The target, a cupin type-2 domain-containing protein, poses a problem of mixed chemistry. Its site spreads across a short helix, strands and loops, where acidic and basic side chains lie beside small hydrophobic patches. A binder has to cover the nonpolar surface while compensating the polar groups it takes out of water.

Target sequence: MSDHDVTCVHPADRVVADPTPGKLREQAIAVDGLWSGLVRTQAGETSGWHHHGDHDTSVYVIAGNVRVEFGPDGGRSVDAGPGDFLHIPRHVVHREGNTGSTTSEEIVTRSGTGPVTINVDGPSPAT

Starting antibody Fv: VH: QVQLVQSGAEVKKPGASVKVSCKASGYTFTNININWVRQAPRQGLEWMGMINPKDGSTRYAQKFKDRVTMTRDTSTSTVYMELSSLRSEDTAVYYCARESRGNKIAELYYWGQGTLVTVSS VL: DIVMTQTPLSLSVTPGQPASISCRSSESLLNSNGYNLLYWYLHKPGQPPQLLIYLAFWRASGVPDRFSGSGSGTDFTLKISRVEAEDVGVYYCMQSMQYPLTFGGGTKVEIK

Co-folded model of the target and the binder:
């Protein structure tokens, strides 16, 4: 097909990404410089510490409650619920979790180049 | 919108054959396998086989392999399931179902409406 | 062939009460990528089967959040937190770990 065509990706046609316990990442769009997908997280699950290298990340919360921890010693956080957008800047070490009692659901879009996720051992050190 | 539309109900005598069609729309027909599942009265769901519409290759459940033939017509985006040497126990509703993209083995999300085949003397 | 065993064969449930359906496979359904290739379907009279849960845990699009899946390897459970009249039908587990695809024997859910 032409890369100039407008396309639609239906729910059953999203591609399941590598597993993370308690989290499902489903790719919808993957083109040069742009990734977008649907992410669902079981209640109480929290990711490890990581950053997205040279990628900015946009998160839109469809359902549930999400907390992103960041900053020195992981001492800062942002909470988001349905209808909220989060911007996670490139290189920012963070972890995200579902703080609610039901499955959370988010649209995640990333723009950038290079490796998309770089795991690290812990939060940013104190200054 | 992805749709699978099957041919109408059929009444057959024992020993005859039936050919059920399943016309696909709303996606690229050749990219995704189509499976056939049936349900006889008061029984569970039973997988019969699948076809890859790209090259026409098939895989059949052992129970049916000597009696079933699955084919496709890429010009009409249609798959066919033919079951020969019909018996009364072949009375069932026959479904076509499309696999989901990106999986090696079938998640069946999109289903046809079903075709009742009745085999009676 | 992977044998799928469902219990119970039927449930009669008071509206608003929970329901739980068990599915056991004869072989592990956990693939090399860490996914459990286990699916739950609802088959209502006069309709095609409807996918409820995929990869053991995840609700399909449009499925109410009262449905949840759990388990791993060979033992899986479907739960309905509050059964409603529209939930009546026969529930099937299915494995896609290998061909032939195989279904459980079904669990009929009724409202009493």
């Amino acid at each position: 097909m032409s890369d100039h065509d407008v396309t639609c990706v239906h729910p059953a046609d999203r591609v399941v990404a590598d597993p993370t316990p308690g989290k499902l990442r489903e790719q919808a769009i993957a083109v040069d410089g742009l990734w977008s997908g649907l992410v669902r997280t079981q209640a109480g699950e929290t990711s490890g510490w990581h950053h997205h290298g040279d990628h900015d990340t946009s998160v839109y919360v469809i359902a549930g409650n999400v907390r992103v921890e960041f900053g020195p010693d992981g001492g800062r956080s942002v909470d988001a619920g349905p209808g909220d957008f989060l911007h996670i800047p490139r290189h920012v070490v963070h972890r995200e979790g579902n703080t609610g009692s039901t499955t959370s659901e988010e649209i995640v879009t990333r723009s950038g180049t290079g490796p998309v996720t770089i795991n690290v051992d812990g939060p940013s050190p104190a200054t | 919108q992805v749709q699978l539309v099957q041919s109408g109900a059929e009444v057959k005598k024992p020993g005859a054959s039936v050919k059920v069609s399943c016309k696909a729309s709303g996606y690229t027909f050749t990219n995704i396998n189509i499976n056939w599942v049936r349900q006889a009265p008061r029984q569970g769901l039973e997988w019969m086989g699948m076809i890859n519409p790209k090259d026409g290759s098939t895989r059949y459940a052992q129970k049916f392999k000597d009696r079933v033939t699955m084919t496709r017509d890429t010009s009409t985006s249609t798959v066919y399931m033919e079951l020969s040497s019909l018996r009364s126990e072949d009375t069932a509703v026959y479904y076509c179902a499309r696999e989901s993209r990106g999986n090696k083995i079938a998640e069946l999300y999109y289903w046809g409406q079903g075709t009742l085949v009745t085999v009676s003397s | 062939d992977i044998v799928m065993t469902q219990t119970p064969l039927s449930l009669s449930v008071t509206p608003g009460q929970p329901a739980s359906i068990s599915c056991r496979s004869s072989e592990s359904l956990l693939n090399s990528n860490g996914y459990n290739l286990l699916y739950w379907y609802l088959h209502k009279p006069g309709q095609p089967p409807q996918l409820l849960i995929y990869l053991a845990f995840w609700r399909a699009s449009g499925v109410p959040d009262r449905f949840s899946g759990s388990g791993s390897g060979t033992d899986f459970t479907l739960k309905i937190s509050r059964v409603e009249a529209e939930d009546v039908g026969v529930y099937y587990c299915m494995q896609s770990m290998q061909y032939p695809l195989t279904f459980g024997g079904g669990t009929k859910v009724e409202i009493k």

Nothing here is measured: all structures and binding effects are computational predictions. HC and LC mark the binder's heavy and light chains, each numbered sequentially, and residues without a chain label belong to the target. Each trial edits the baseline, meaning the best design so far.

## Trial 1: HC Ile105

Q: Is it correct to say that HC p.Ile105Phe, in CDR-H3, outperforms the starting design?

A: Correct; it is predicted to bind better and becomes the baseline. Neither side chain holds a steady contact with the target at this stage, so the contacts do not explain the gain.

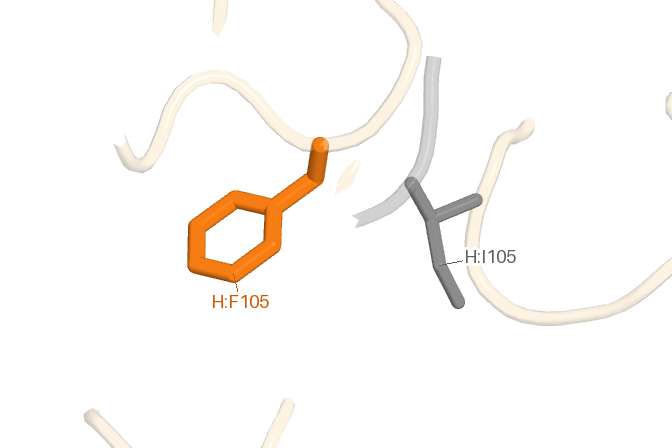
HC p.Ile105Phe is shown with the old side chain gray and the new one orange; target residues, blue in close-ups, are too distant to be drawn here. In every panel, a dashed line is a polar contact in that particular model; a bond that most other predictions lack is treated as absent in the text.

## Trial 2: HC Ser100

Q: Briefly, what does HC p.Ser100Lys, in CDR-H3, do for binding?

A: It improves predicted binding and is carried forward. Serine only rests against Ala12. Lysine keeps that contact, hydrogen-bonds to the backbone of Pro11 and Arg14, and forms a salt bridge with Glu26. Its length and charged tip probably reach partners that serine cannot. Nearby, HC Arg101 now meets Val15, and HC Phe105 meets Val16.

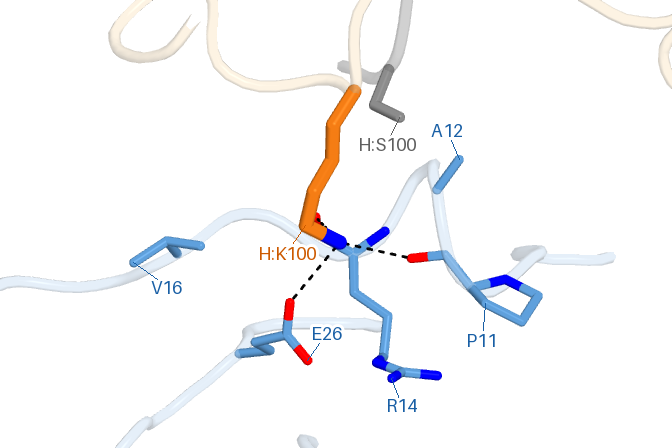
HC p.Ser100Lys is shown with target Pro11, Ala12, Arg14, Val16 and Glu26.

## Trial 3: HC Arg98

Q: True or false: HC p.Arg98Met, in CDR-H3, boosts affinity?

A: False; predicted affinity falls sharply, and the baseline stands. Arginine forms a salt bridge with Asp13 on the target helix, which neutral methionine cannot do. That loss is the likely cause, although the variant cannot be placed reliably on the target.

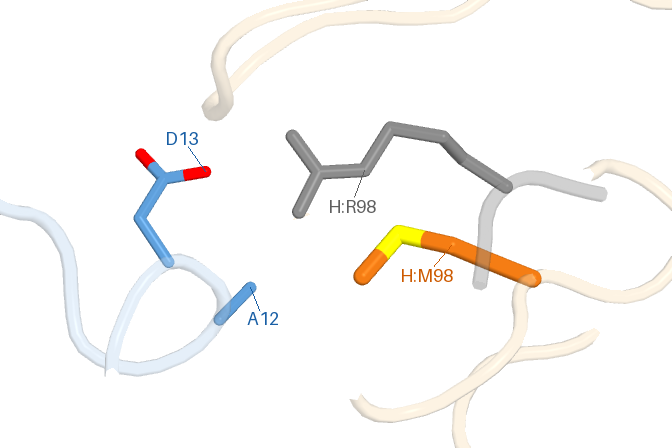
HC p.Arg98Met is shown with target Ala12 and Asp13.

## Trial 4: LC Tyr35

Q: What is the net effect of LC p.Tyr35Asp, in CDR-L1?

A: A large net loss in predicted binding, so the edit is dropped. Tyrosine lies against Val16 and Pro19 and hydrogen-bonds to the Ala17 backbone. The variant's binding geometry is uncertain, but a short, charged side chain is plausibly a poor cover for this nonpolar patch.

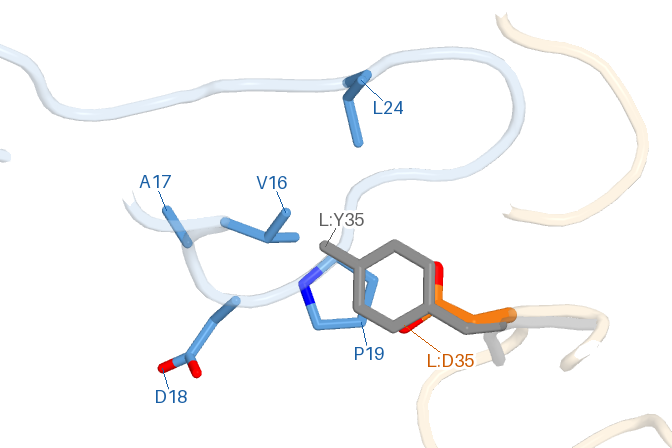
LC p.Tyr35Asp is laid onto the earlier design's pose, with target Val16, Ala17, Asp18, Pro19 and Leu24.

## Trial 5: HC Tyr110

Q: How does HC p.Tyr110Trp, in CDR-H3, stack up against the baseline?

A: Far behind it in predicted binding, so tyrosine stays. Tyrosine sits against Ala12 on the helix. The larger indole may not fit there, though no dependable model of the complex is available to show this.

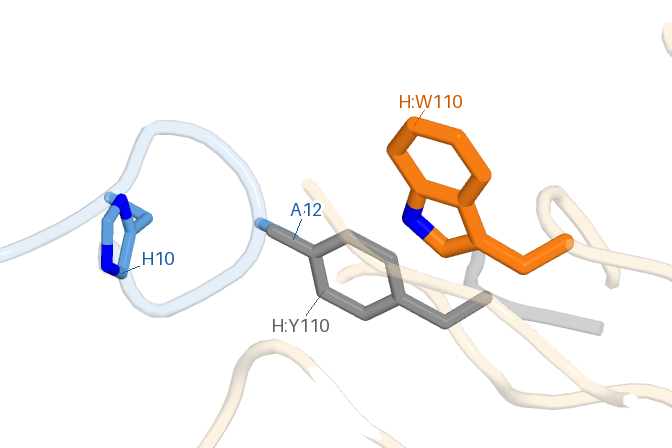
HC p.Tyr110Trp is shown with target His10 and Ala12.

## Trial 6: LC Tyr35

Q: Is it correct to say that LC p.Tyr35Phe outperforms the baseline?

A: Correct; modelled binding improves, and the edit joins the baseline. Phenylalanine keeps the packing against Val16 and Pro19 but gives up the hydrogen bond to Ala17. Together with the aspartate result, this suggests that the ring is what matters. The hydroxyl's bond may not repay the cost of removing it from water.

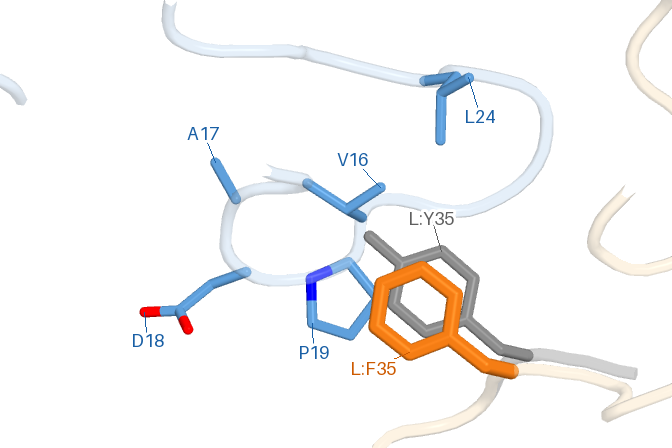
LC p.Tyr35Phe is shown with target Val16, Ala17, Asp18, Pro19 and Leu24.

## Trial 7: LC Tyr54

Q: Briefly, what does the framework edit LC p.Tyr54Leu do for binding?

A: It impairs predicted binding and is not kept. Tyrosine presses against Leu24 and Glu26 and hydrogen-bonds to Glu26 and Arg40, all on target strands. Leucine makes no lasting contact, presumably because it lacks both the reach and the hydroxyl.

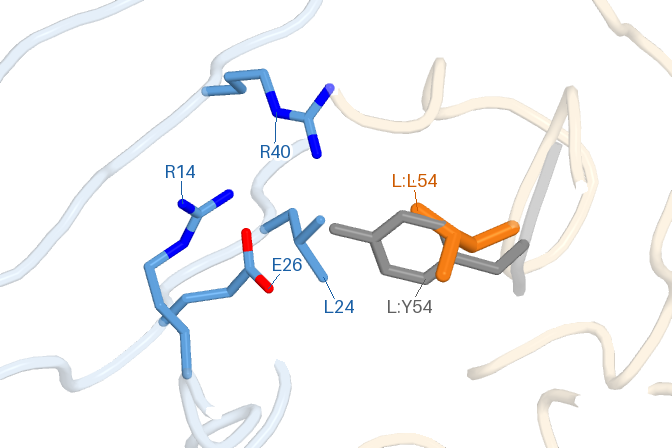
LC p.Tyr54Leu is shown with target Arg14, Leu24, Glu26 and Arg40.

## Trial 8: LC Trp58

Q: True or false: LC p.Trp58Tyr, in CDR-L2, boosts affinity?

A: False; computed affinity goes down, and tryptophan stays. Tryptophan spans Gly22, Lys23, Leu24, Arg40 and Gln42, whereas tyrosine retains only Leu24 and Arg40. Elsewhere, LC Phe35 gains contact with Leu24 and LC Phe57 with Gln42, while LC Leu55 loses Val16. These shifts apparently do not make up for the smaller ring.

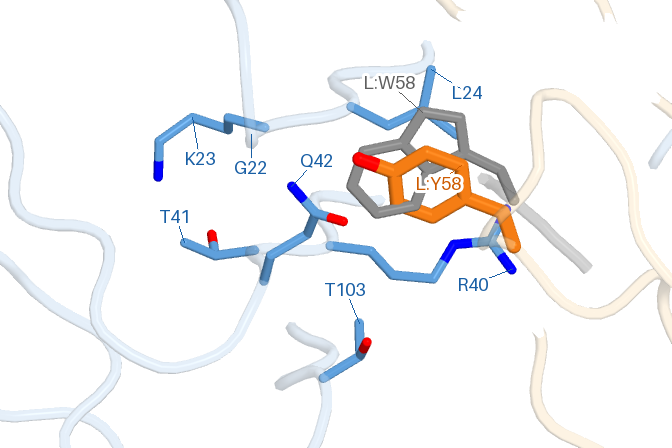
LC p.Trp58Tyr is shown with target residues including Gly22, Lys23, Leu24, Arg40 and Gln42.

## Trial 9: LC Tyr54

Q: What is the net effect of LC p.Tyr54Lys?

A: A large net loss in predicted binding, leaving the baseline unchanged. No trustworthy arrangement of the complex emerges. Lysine could in principle pair with Glu26, but it removes the ring that covers Leu24 and may crowd positive charge near Arg40 and HC Lys100.

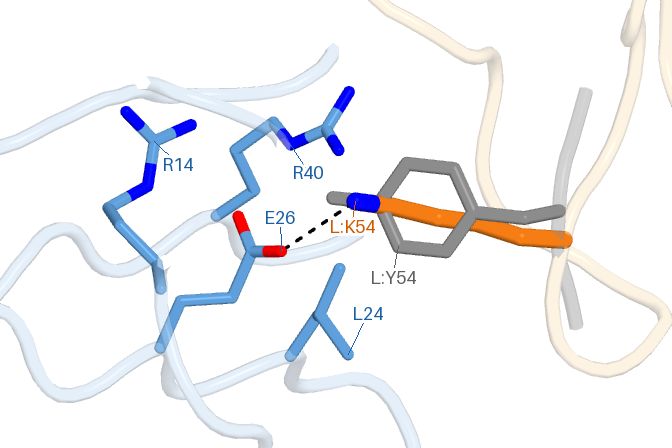
LC p.Tyr54Lys is shown with target Arg14, Leu24, Glu26 and Arg40.

## Trial 10: HC Arg101

Q: How does HC p.Arg101Lys, in CDR-H3, stack up against the baseline?

A: Roughly level in predicted binding, so arginine remains. Both residues make a backbone-to-backbone hydrogen bond with Ala12 and lean against Asp13. Lysine lacks the Val15 contact and Asp13 salt bridge that arginine has in the baseline. Those seem dispensable, perhaps because a positive charge still sits near Asp13.

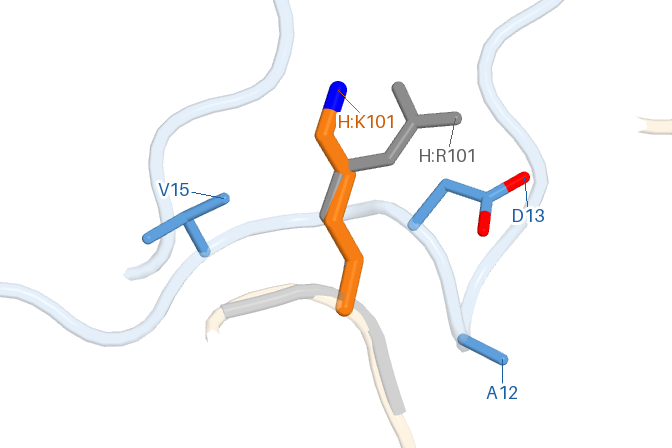
HC p.Arg101Lys is shown with target Ala12, Asp13 and Val15.

## Trial 11: LC Tyr54

Q: Is it correct to say that LC p.Tyr54Pro outperforms the baseline?

A: Incorrect; it is predicted to underperform and is set aside. Proline keeps none of tyrosine's contacts with Leu24, Glu26 and Arg40. HC Arg98 gains a hydrogen bond to the Ala12 backbone, but LC Leu55 parts from Val16. As with leucine and lysine, losing the phenolic side chain is the likely cost.

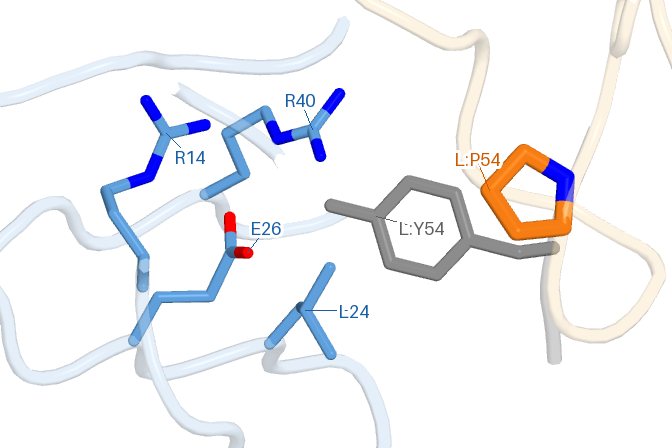
LC p.Tyr54Pro is shown with target Arg14, Leu24, Glu26 and Arg40.

## Trial 12: HC Arg101

Q: Briefly, what does HC p.Arg101Asn do for binding?

A: It impairs modelled binding, and the baseline holds. Like lysine, asparagine keeps the Ala12 backbone bond and Asp13 packing while losing the salt bridge and Val15. Unlike lysine, it is neutral, and LC Asn33 also loses its contact with Pro19. Either difference could contribute.

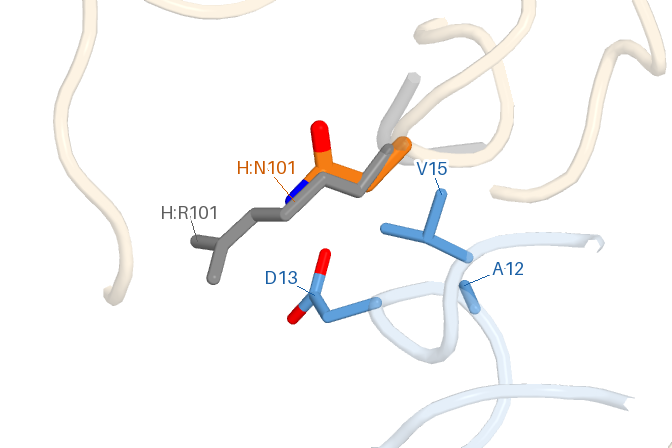
HC p.Arg101Asn is shown with target Ala12, Asp13 and Val15.

## Trial 13: LC Trp58

Q: True or false: LC p.Trp58Ile boosts affinity?

A: False; expected affinity drops steeply, and the edit is discarded. The variant's placement is too uncertain to assign contacts. Compact, branched isoleucine probably replaces the indole's broad face over Leu24, Arg40 and their neighbours even less well than tyrosine does.

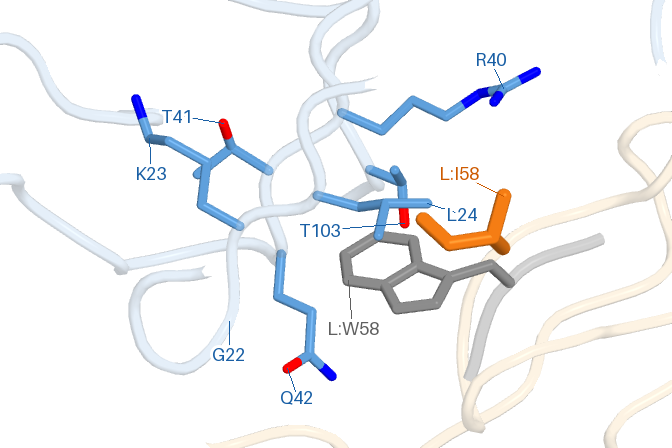
LC p.Trp58Ile is shown with target residues including Gly22, Lys23, Leu24, Arg40 and Gln42.

## Trial 14: HC Arg101

Q: What is the net effect of HC p.Arg101Gln?

A: A net loss in predicted binding, so arginine is retained. Glutamine keeps and loses the same contacts as asparagine, and LC Asn33 again leaves Pro19. Since the longer amide also falls short, charge seems a better explanation than length.

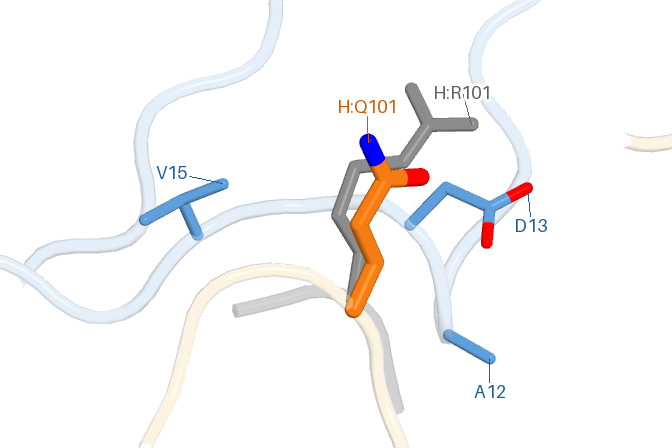
HC p.Arg101Gln is shown with target Ala12, Asp13 and Val15.

## The resulting design

The best design in the series comes from trial 6 and combines HC p.Ser100Lys/p.Ile105Phe with LC p.Tyr35Phe. It is predicted to bind far better than the start, with moderate confidence in the modelled interface.

Final sequence: VH: QVQLVQSGAEVKKPGASVKVSCKASGYTFTNININWVRQAPRQGLEWMGMINPKDGSTRYAQKFKDRVTMTRDTSTSTVYMELSSLRSEDTAVYYCAREKRGNKFAELYYWGQGTLVTVSS VL: DIVMTQTPLSLSVTPGQPASISCRSSESLLNSNGFNLLYWYLHKPGQPPQLLIYLAFWRASGVPDRFSGSGSGTDFTLKISRVEAEDVGVYYCMQSMQYPLTFGGGTKVEIK

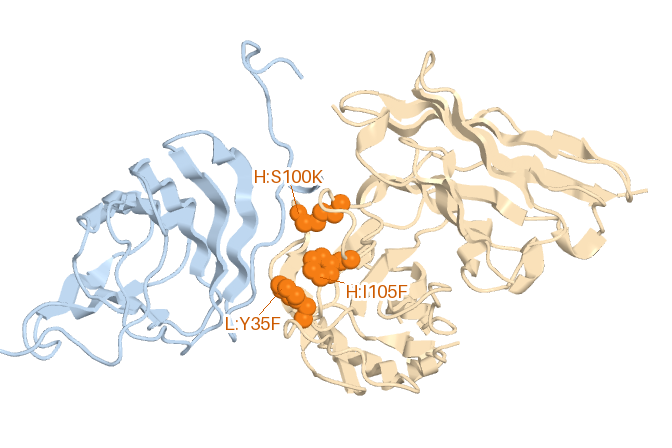
The whole final complex is shown with the target pale blue, the binder pale orange and the side chains that differ from the start as orange spheres.

## What this target wants

Near the target's acidic residues, the predictions favor positive charge in CDR-H3: HC Arg98 for Asp13, HC Lys100 for Glu26 and the backbone flanking the helix, and arginine or lysine at HC position 101.

Elsewhere they favor aromatic rings matched to their surroundings. LC Phe35 covers Val16 and Pro19, and HC Phe105 also reaches Val16 in the final model. LC Tyr54 offers a hydroxyl to Glu26 and Arg40, LC Trp58 spreads a broad face around Leu24, and HC Tyr110 rests on Ala12.

They disfavor neutral replacements at HC positions 98 and 101, aspartate at LC 35, removing the tyrosine at LC 54, shrinking LC Trp58, and enlarging HC Tyr110 to tryptophan.